# A nanobody against the helical face of a Pseudomonadota extracellular protein

A glutamate near the target's C terminus stood out in this site, ringed by nanobody side chains and hydrogen bonded to their hydroxyls. The target was an extracellular protein from Pseudomonadota. All structures and effects on binding described here were computed by a prediction model, not measured in a laboratory.

Target sequence: MQILRGFVLLGAVTALFPMAPVTAEEEFPLAINVRQMHMETALTAARAAMAACRAEGIQVGVTVVDRRGTEQVVLRDVVAPHLTLAVSRMKAYTANEMSVATSALEEDGPDSPLAHVPGLFLGAGGVPIEAGGVYYGAIGVSGASTGIQDEACARAGAEAVEIELEMSL

Starting nanobody: EVQLVESGGGLVQPGGSLRLSCTASGMKSIILAMGWYRQAPGNQRELAATIYVYGETIYADSVKGRFTISRDKNTVYLQMNSLKPEDTAVYYCHLLDYKSISSTGRYWGQGTQVTVSS

Predicted starting complex, target first:
């Protein structure tokens, strides 16, 4: 969408600015603001992910986490096993912490230092929620026969709210 | 071959009402979201309203309280009340569907003109 054009211009300027003189007005701020999804937006994403999996005949657990990796929404379809709660949470957490779809981490394998980090899931099924260059958190899905199917559901959830989040900037 | 058929646009005086409709066909799976975006001349396309698969709705601040979105199966409606000249735009139907394991599809209608003037 055309919103992305403004974002590219800012990147070029920052690369060439190291020669600016330092003054009191150029101090970094004492604090920063961080955008977060409203709970209802997170719920909408989670329900869209569940709807995508239901369209495939699959009942799943879905977890949406905020930027801190803290659960905002947790859904379990009625016949999805209890384990899907823990696994969808781990997939969402991992996608959030690594800022990638968790399918990208499958090649890290047991030899990776990441394999020893508690709470990470090095397999498909988690997707970041980001829009317009802003990162909001992540969504994880568990319960399909493959992690790739779980991840497709998670991606459908993230995409369901993407344009509205982008346009809210 | 998803197709979106829009109707209900037209010319109306300030304070009037219009109801837009958009019927979707050719989907092979489920509709995750349907809605309306609008574009006035010289401006970028912006959200008016969206309704999601389980009935969740979101509205642009500029239309809250005046516009109501609703959906019946494959048809989305936008009831526009208390119309203002600032609402003059082409209104585009928008659809997000889930097609398959690695794909969603995002579709736009051809647009219907809404003109609010005396």

Numbering is sequential along each chain, not an antibody scheme. That glutamate, target Glu164, met binder Tyr37, Leu47, Thr50, Tyr52 and Ile58. Beside it, the target's helices offered an alanine-rich surface edged with charged residues. All mutations were in the binder, and each mutant was built from and compared with the incumbent, the best design so far.

## The CDR3 patch

The mutation p.Tyr98Arg replaced a ring that lay against target Ala52, Glu56 and Ala156 and hydrogen bonded to Glu56 and Gln149. Predicted affinity was far lower. No reliable pose emerged, but a flexible, charged side chain was probably a poor substitute for a ring over alanines.

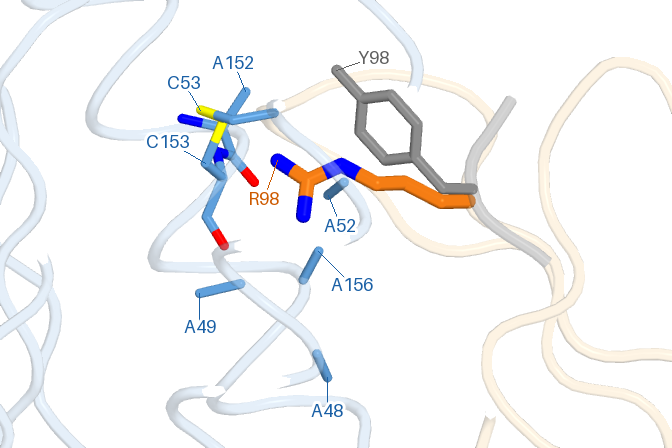
The mutation p.Tyr98Arg is overlaid on the earlier pose, old side chain gray and new orange, with target residues including Ala52, Ala152 and Ala156 in blue. In every panel, a dashed line is a polar contact in that particular model; the discussion ignores those that don't recur across predictions.

In p.Leu96Phe + p.Tyr98Phe + p.Ile101Leu, the same tyrosine changed along with a leucine touching target Ala160 and an isoleucine touching Ile148 and Gln149. This mutant outperformed the start in silico and became the incumbent. Phe96 added target Glu159, Phe98 lost the hydrogen bonds but added target Ala152, and Leu101 kept only target Gln149. Binder Tyr52 also reached target Val161. Broader nonpolar packing may have outweighed the lost bonds, though no mutation could be credited alone.

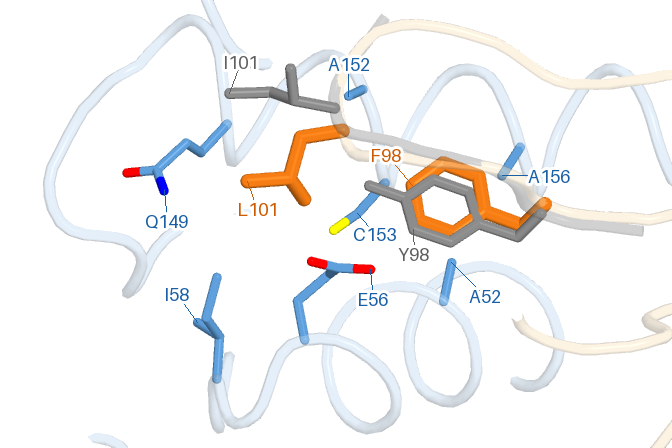
The mutations p.Tyr98Phe + p.Ile101Leu appear with target Ala52, Glu56, Gln149 and Ala152.

## CDR2 and the neighbouring loops

The mutant p.Tyr52Ile + p.Val53Trp + p.Glu56Val altered CDR2. The tyrosine had touched target Thr44, Ala160 and Val161 and hydrogen bonded to Glu164, the valine had met Ala51, and the glutamate had formed a salt bridge with Arg47. The set was computed to be strongly unfavorable. It could not be placed confidently, perhaps through lost polar pairings or crowding by tryptophan.

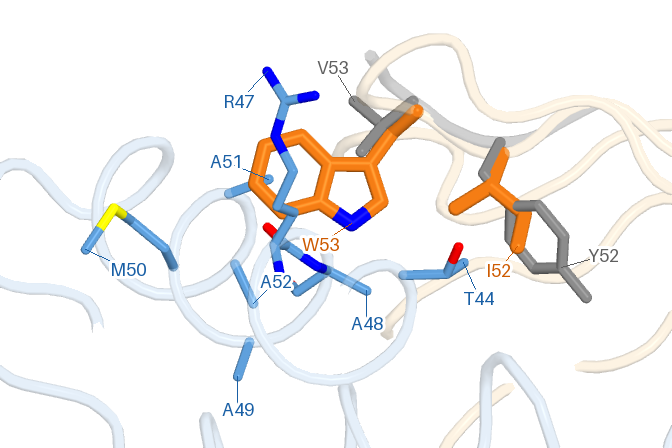
Overlaid on the earlier pose, p.Tyr52Ile + p.Val53Trp appear with target Thr44, Arg47 and Ala51.

With p.Leu32Met + p.Glu56Trp, the binder exchanged a leucine that grazed target Ala48, Ala51, Ala52 and Ala156, and the glutamate paired with target Arg47. The pair was expected to hurt binding badly. The pose was uncertain, and removal of the salt bridge was one plausible cause.

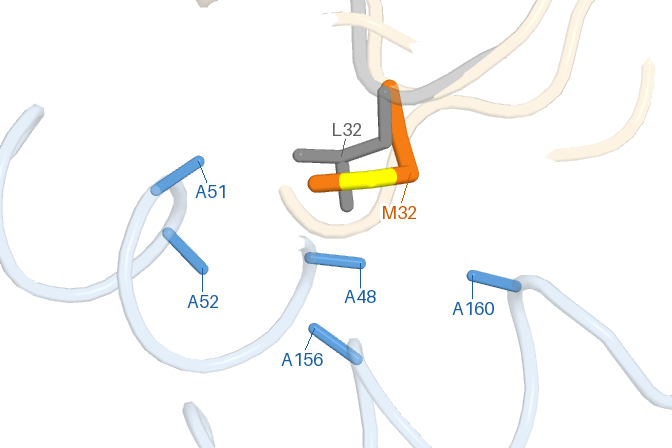
The earlier pose carries p.Leu32Met among target Ala48, Ala51, Ala52 and Ala156.

The mutations p.Ile30Leu + p.Tyr54Asp replaced an isoleucine resting on target Ala51 and Ala55, and a tyrosine that lay on target Arg47 and Ala51 and hydrogen bonded to Arg54. Predicted affinity was much lower, with no dependable pose. Despite the nearby arginines, aspartate may have been too short to stand in for the ring.

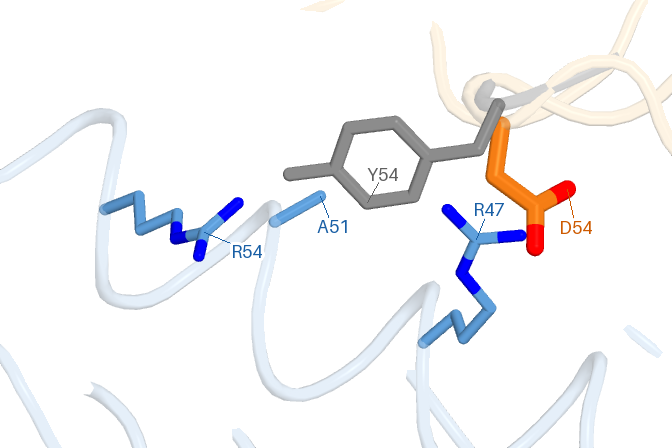
Target Arg47, Ala51 and Arg54 are drawn with p.Tyr54Asp laid onto the earlier pose.

In p.Tyr52Leu + p.Tyr54Gln, the tyrosines bonded to target Glu164 and Arg54 changed together. The mutant underperformed severely in silico. Its contacts could not be assigned, but neither replacement was likely to reproduce a flat ring tipped with a hydroxyl.

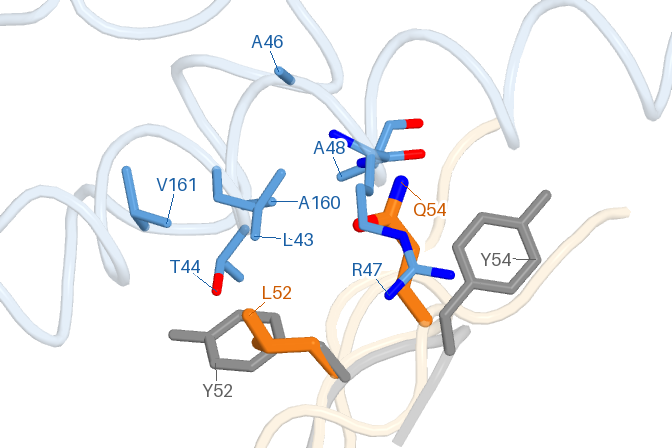
An overlay on the earlier pose shows p.Tyr52Leu + p.Tyr54Gln with target Thr44, Arg47 and Val161.

The mutant p.Tyr54Leu + p.Ser100His + p.Leu101Phe changed the partner of target Arg54, a serine skimming target Glu56 and a leucine against target Gln149. It was computed to be highly unfavorable and had no trustworthy pose. Either the lost tyrosine or added CDR3 bulk could have been responsible.

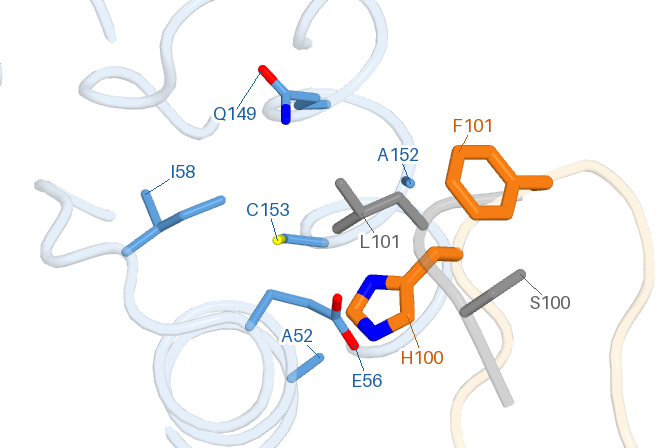
On the earlier pose, p.Ser100His + p.Leu101Phe are shown with target Glu56, Gln149 and Ala152.

Alone, p.Tyr54Trp enlarged the ring that lay on target Arg47 and Ala51 and bonded to Arg54. Predicted affinity was far lower. Tryptophan kept the packing and added target Thr44 and Ala48, but lost the Arg54 bond. Binder Leu32 gained target Ala51 as Ile30 lost it, while target Glu164 lost its contact with binder Leu47 and its bond to Thr50. The larger ring seemed to have shifted the wider interface.

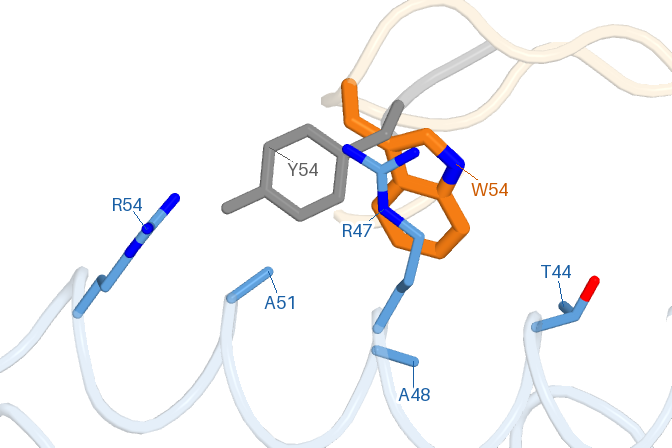
The mutation p.Tyr54Trp appears with target Thr44, Arg47, Ala48, Ala51 and Arg54.

The pair p.Ser29Leu + p.Val53Leu enlarged a serine just reaching target Ala55 and a valine seated on target Ala51. It was expected to hurt greatly. No clear pose resulted, possibly because position 53 had little room against the helix.

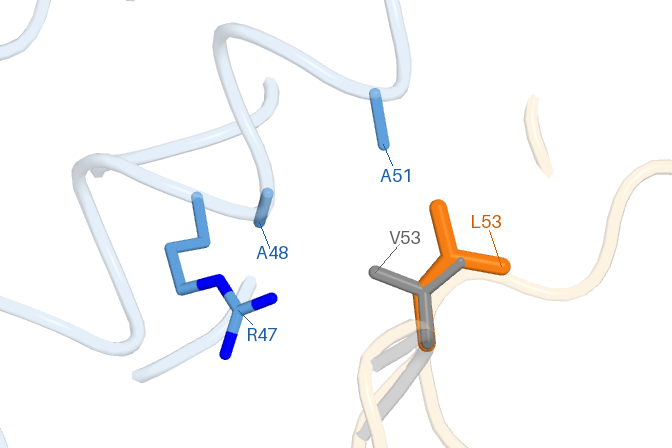
Laid onto the earlier pose, p.Val53Leu appears with target Arg47, Ala48 and Ala51.

## CDR3 and the rim of the site

In p.Leu32Ile + p.Phe98Arg + p.Leu101Trp, the old residues had respectively brushed the target's alanines, covered its Ala52, Glu56, Ala152 and Ala156, and met its Gln149. The mutant underperformed by a wide margin in silico. Ile32 touched target Ala48, and Trp101 spread over target Glu56, Ile148 and Gln149. Arg98 kept only target Ala52, bonding to its backbone. Losing aromatic cover there probably outweighed the gains.

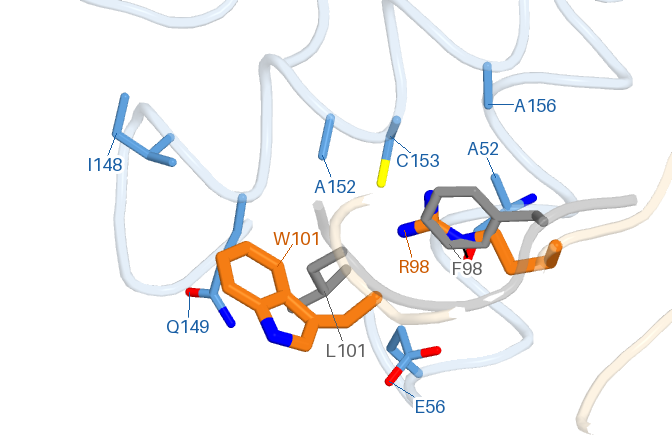
The mutations p.Phe98Arg + p.Leu101Trp are drawn with target Ala52, Glu56, Ile148 and Gln149.

The mutant p.Leu101Arg + p.Arg106Lys replaced the leucine on target Gln149 and an arginine that touched target Ile163 and bonded to the Glu159 backbone. Predicted affinity was much lower. Lys106 formed a salt bridge with target Glu162 instead, Arg101 found no stable partner, and binder Ile30 lost target Ala51. The new charge pair apparently could not repay those losses.

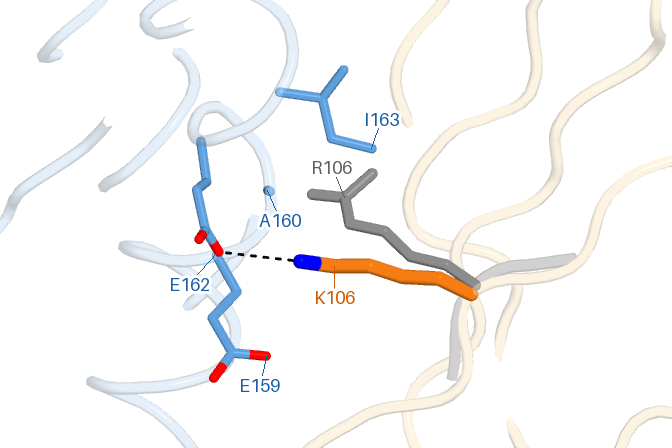
Target Glu159, Glu162 and Ile163 are shown with p.Arg106Lys.

With p.Ile30Val + p.Tyr54Phe + p.Phe96Leu, side chains shrank at three spots on the target: Ala51 and Ala55; Arg47, Ala51 and Arg54; and Glu159 and Ala160. The combination was computed to be very unfavorable. Val30 lost target Ala51, Phe54 kept its packing without the Arg54 bond, and Leu96 lost target Glu159. Binder Tyr52 also left target Val161. These losses presumably outweighed new contacts from binder Leu32, Tyr37 and Arg45 to target Ala156, Glu164 and Met167, respectively.

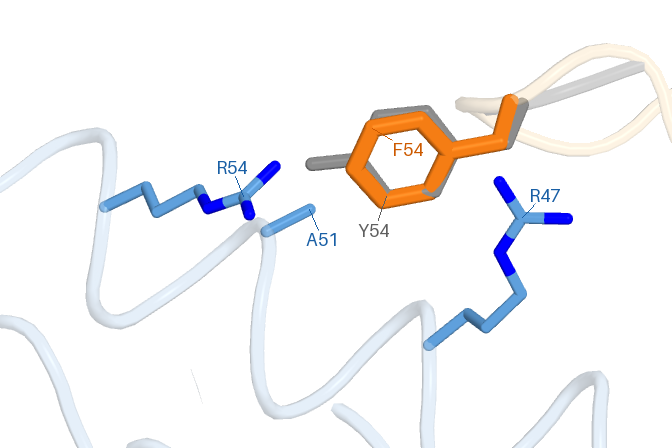
The mutation p.Tyr54Phe appears with target Arg47, Ala51 and Arg54.

The pair p.Ile30Leu + p.Ser103Gly changed the isoleucine on target Ala51 and Ala55 and a serine with no lasting target contact. Predicted affinity was higher, and both mutations entered the incumbent. Leu30 touched the same alanines and Gly103 stayed free, so the contacts did not explain the gain.

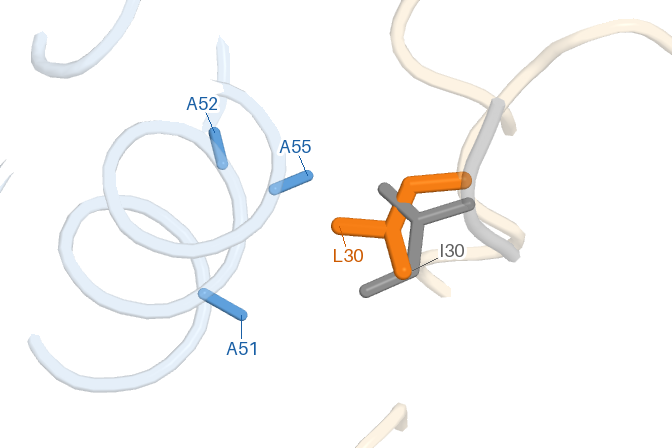
Target Ala51, Ala52 and Ala55 are drawn with p.Ile30Leu.

The mutation p.Ser100Gly removed a hydroxyl that, in the incumbent, hydrogen bonded to target Glu56. It was expected to help and was carried forward. Gly100 only brushed target Glu56 and Ala152. The contacts offered no explanation, although glycine may have eased the loop's backbone geometry.

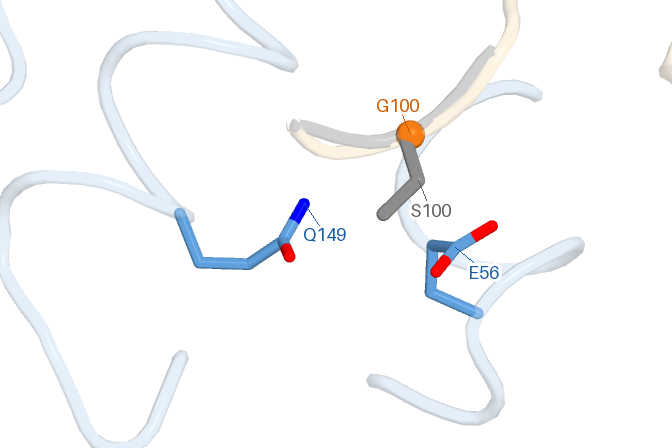
The mutation p.Ser100Gly is shown with target Glu56 and Gln149.

## The middle of the helical face

By this stage binder Leu32 rested on target Ala48, and p.Leu32Ser made it small and polar. The mutant underperformed heavily in silico and gave no reliable pose. Serine probably left a gap over the nonpolar surface.

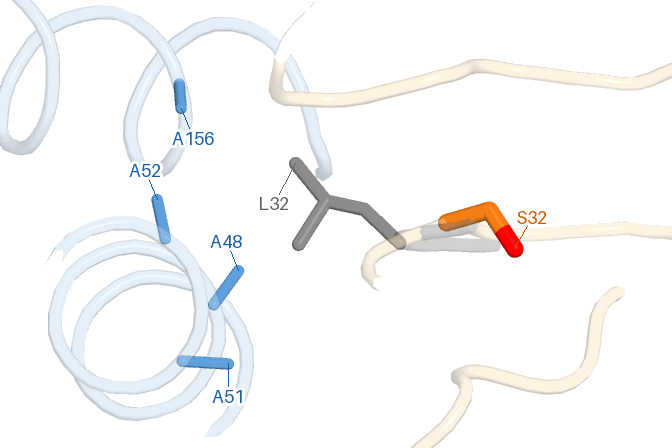
An overlay on the earlier pose shows p.Leu32Ser with target Ala48, Ala51, Ala52 and Ala156.

The mutation p.Thr104Lys replaced a threonine that lay on target Ala156 and hydrogen bonded to Glu159. Predicted affinity was far lower, and the placement was uncertain. Lysine complemented the glutamate's charge but may have been too long for so close an approach.

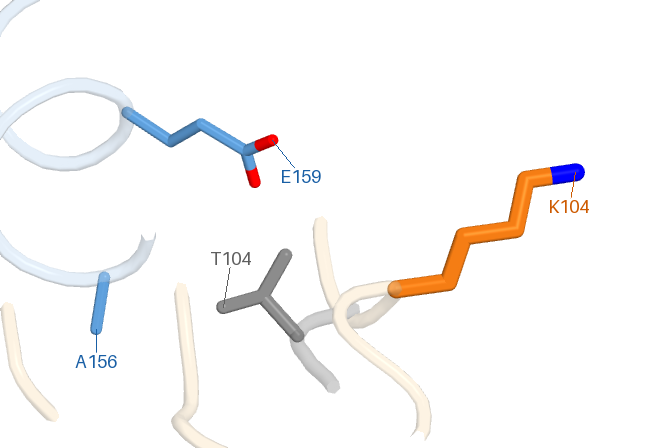
The earlier pose carries p.Thr104Lys beside target Ala156 and Glu159.

In p.Leu32Tyr + p.Thr50Ile + p.Thr104Asp, the leucine on target Ala48 changed along with the threonines bonded to target Glu164 and Glu159. The set was expected to hurt severely. Without a credible pose, crowding at 32, a lost hydroxyl at 50 and charge repulsion at 104 all remained possible causes.

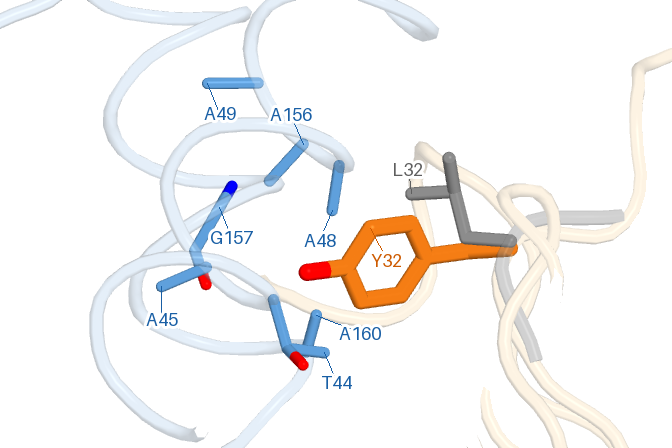
Laid onto the earlier pose, p.Leu32Tyr appears with target Ala48, Ala156 and Ala160.

## The whole interface

The best design was p.Ile30Leu + p.Leu96Phe + p.Tyr98Phe + p.Ser100Gly + p.Ile101Leu + p.Ser103Gly. Its predicted affinity was far higher than the start's, and its interface was modelled with confidence.

Best design: EVQLVESGGGLVQPGGSLRLSCTASGMKSLILAMGWYRQAPGNQRELAATIYVYGETIYADSVKGRFTISRDKNTVYLQMNSLKPEDTAVYYCHLFDFKGLSGTGRYWGQGTQVTVSS

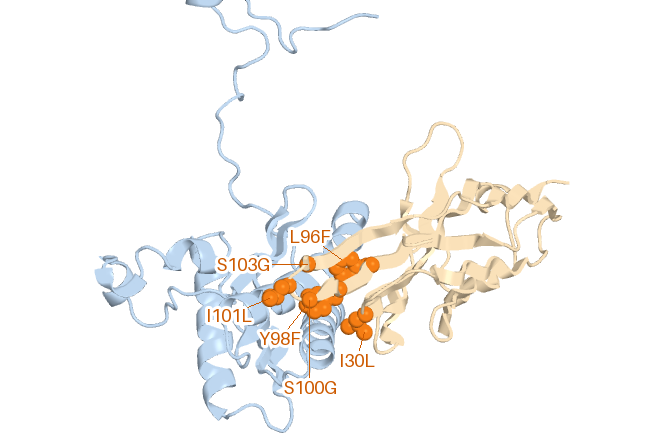
The whole complex shows the target in pale blue and the binder in pale orange, with side chains differing from the start as orange spheres.

The predictions favored close-fitting nonpolar cover for the target's alanines: binder Leu30, Leu32 and Val53, with phenylalanines at 96 and 98 and Leu101 at the rim. They also favored glycine at binder position 100, whereas Gly103 was never tested alone.

Around that core, the favored design kept hydroxyls from binder Tyr37, Thr50 and Tyr52 on target Glu164. It paired binder Tyr54 with target Arg54, binder Glu56 with target Arg47, and binder Thr104 and Arg106 with target Glu159. Several of these roles rested only on modelled contacts or combined mutations.

In the binder, the predictions argued most directly against arginine at 98, lysine at 104, serine at 32 and tryptophan at 54, where every mutant lacking the tyrosine fared far worse. They favored side chains that fitted the helical surface over charges that merely complemented a neighbour.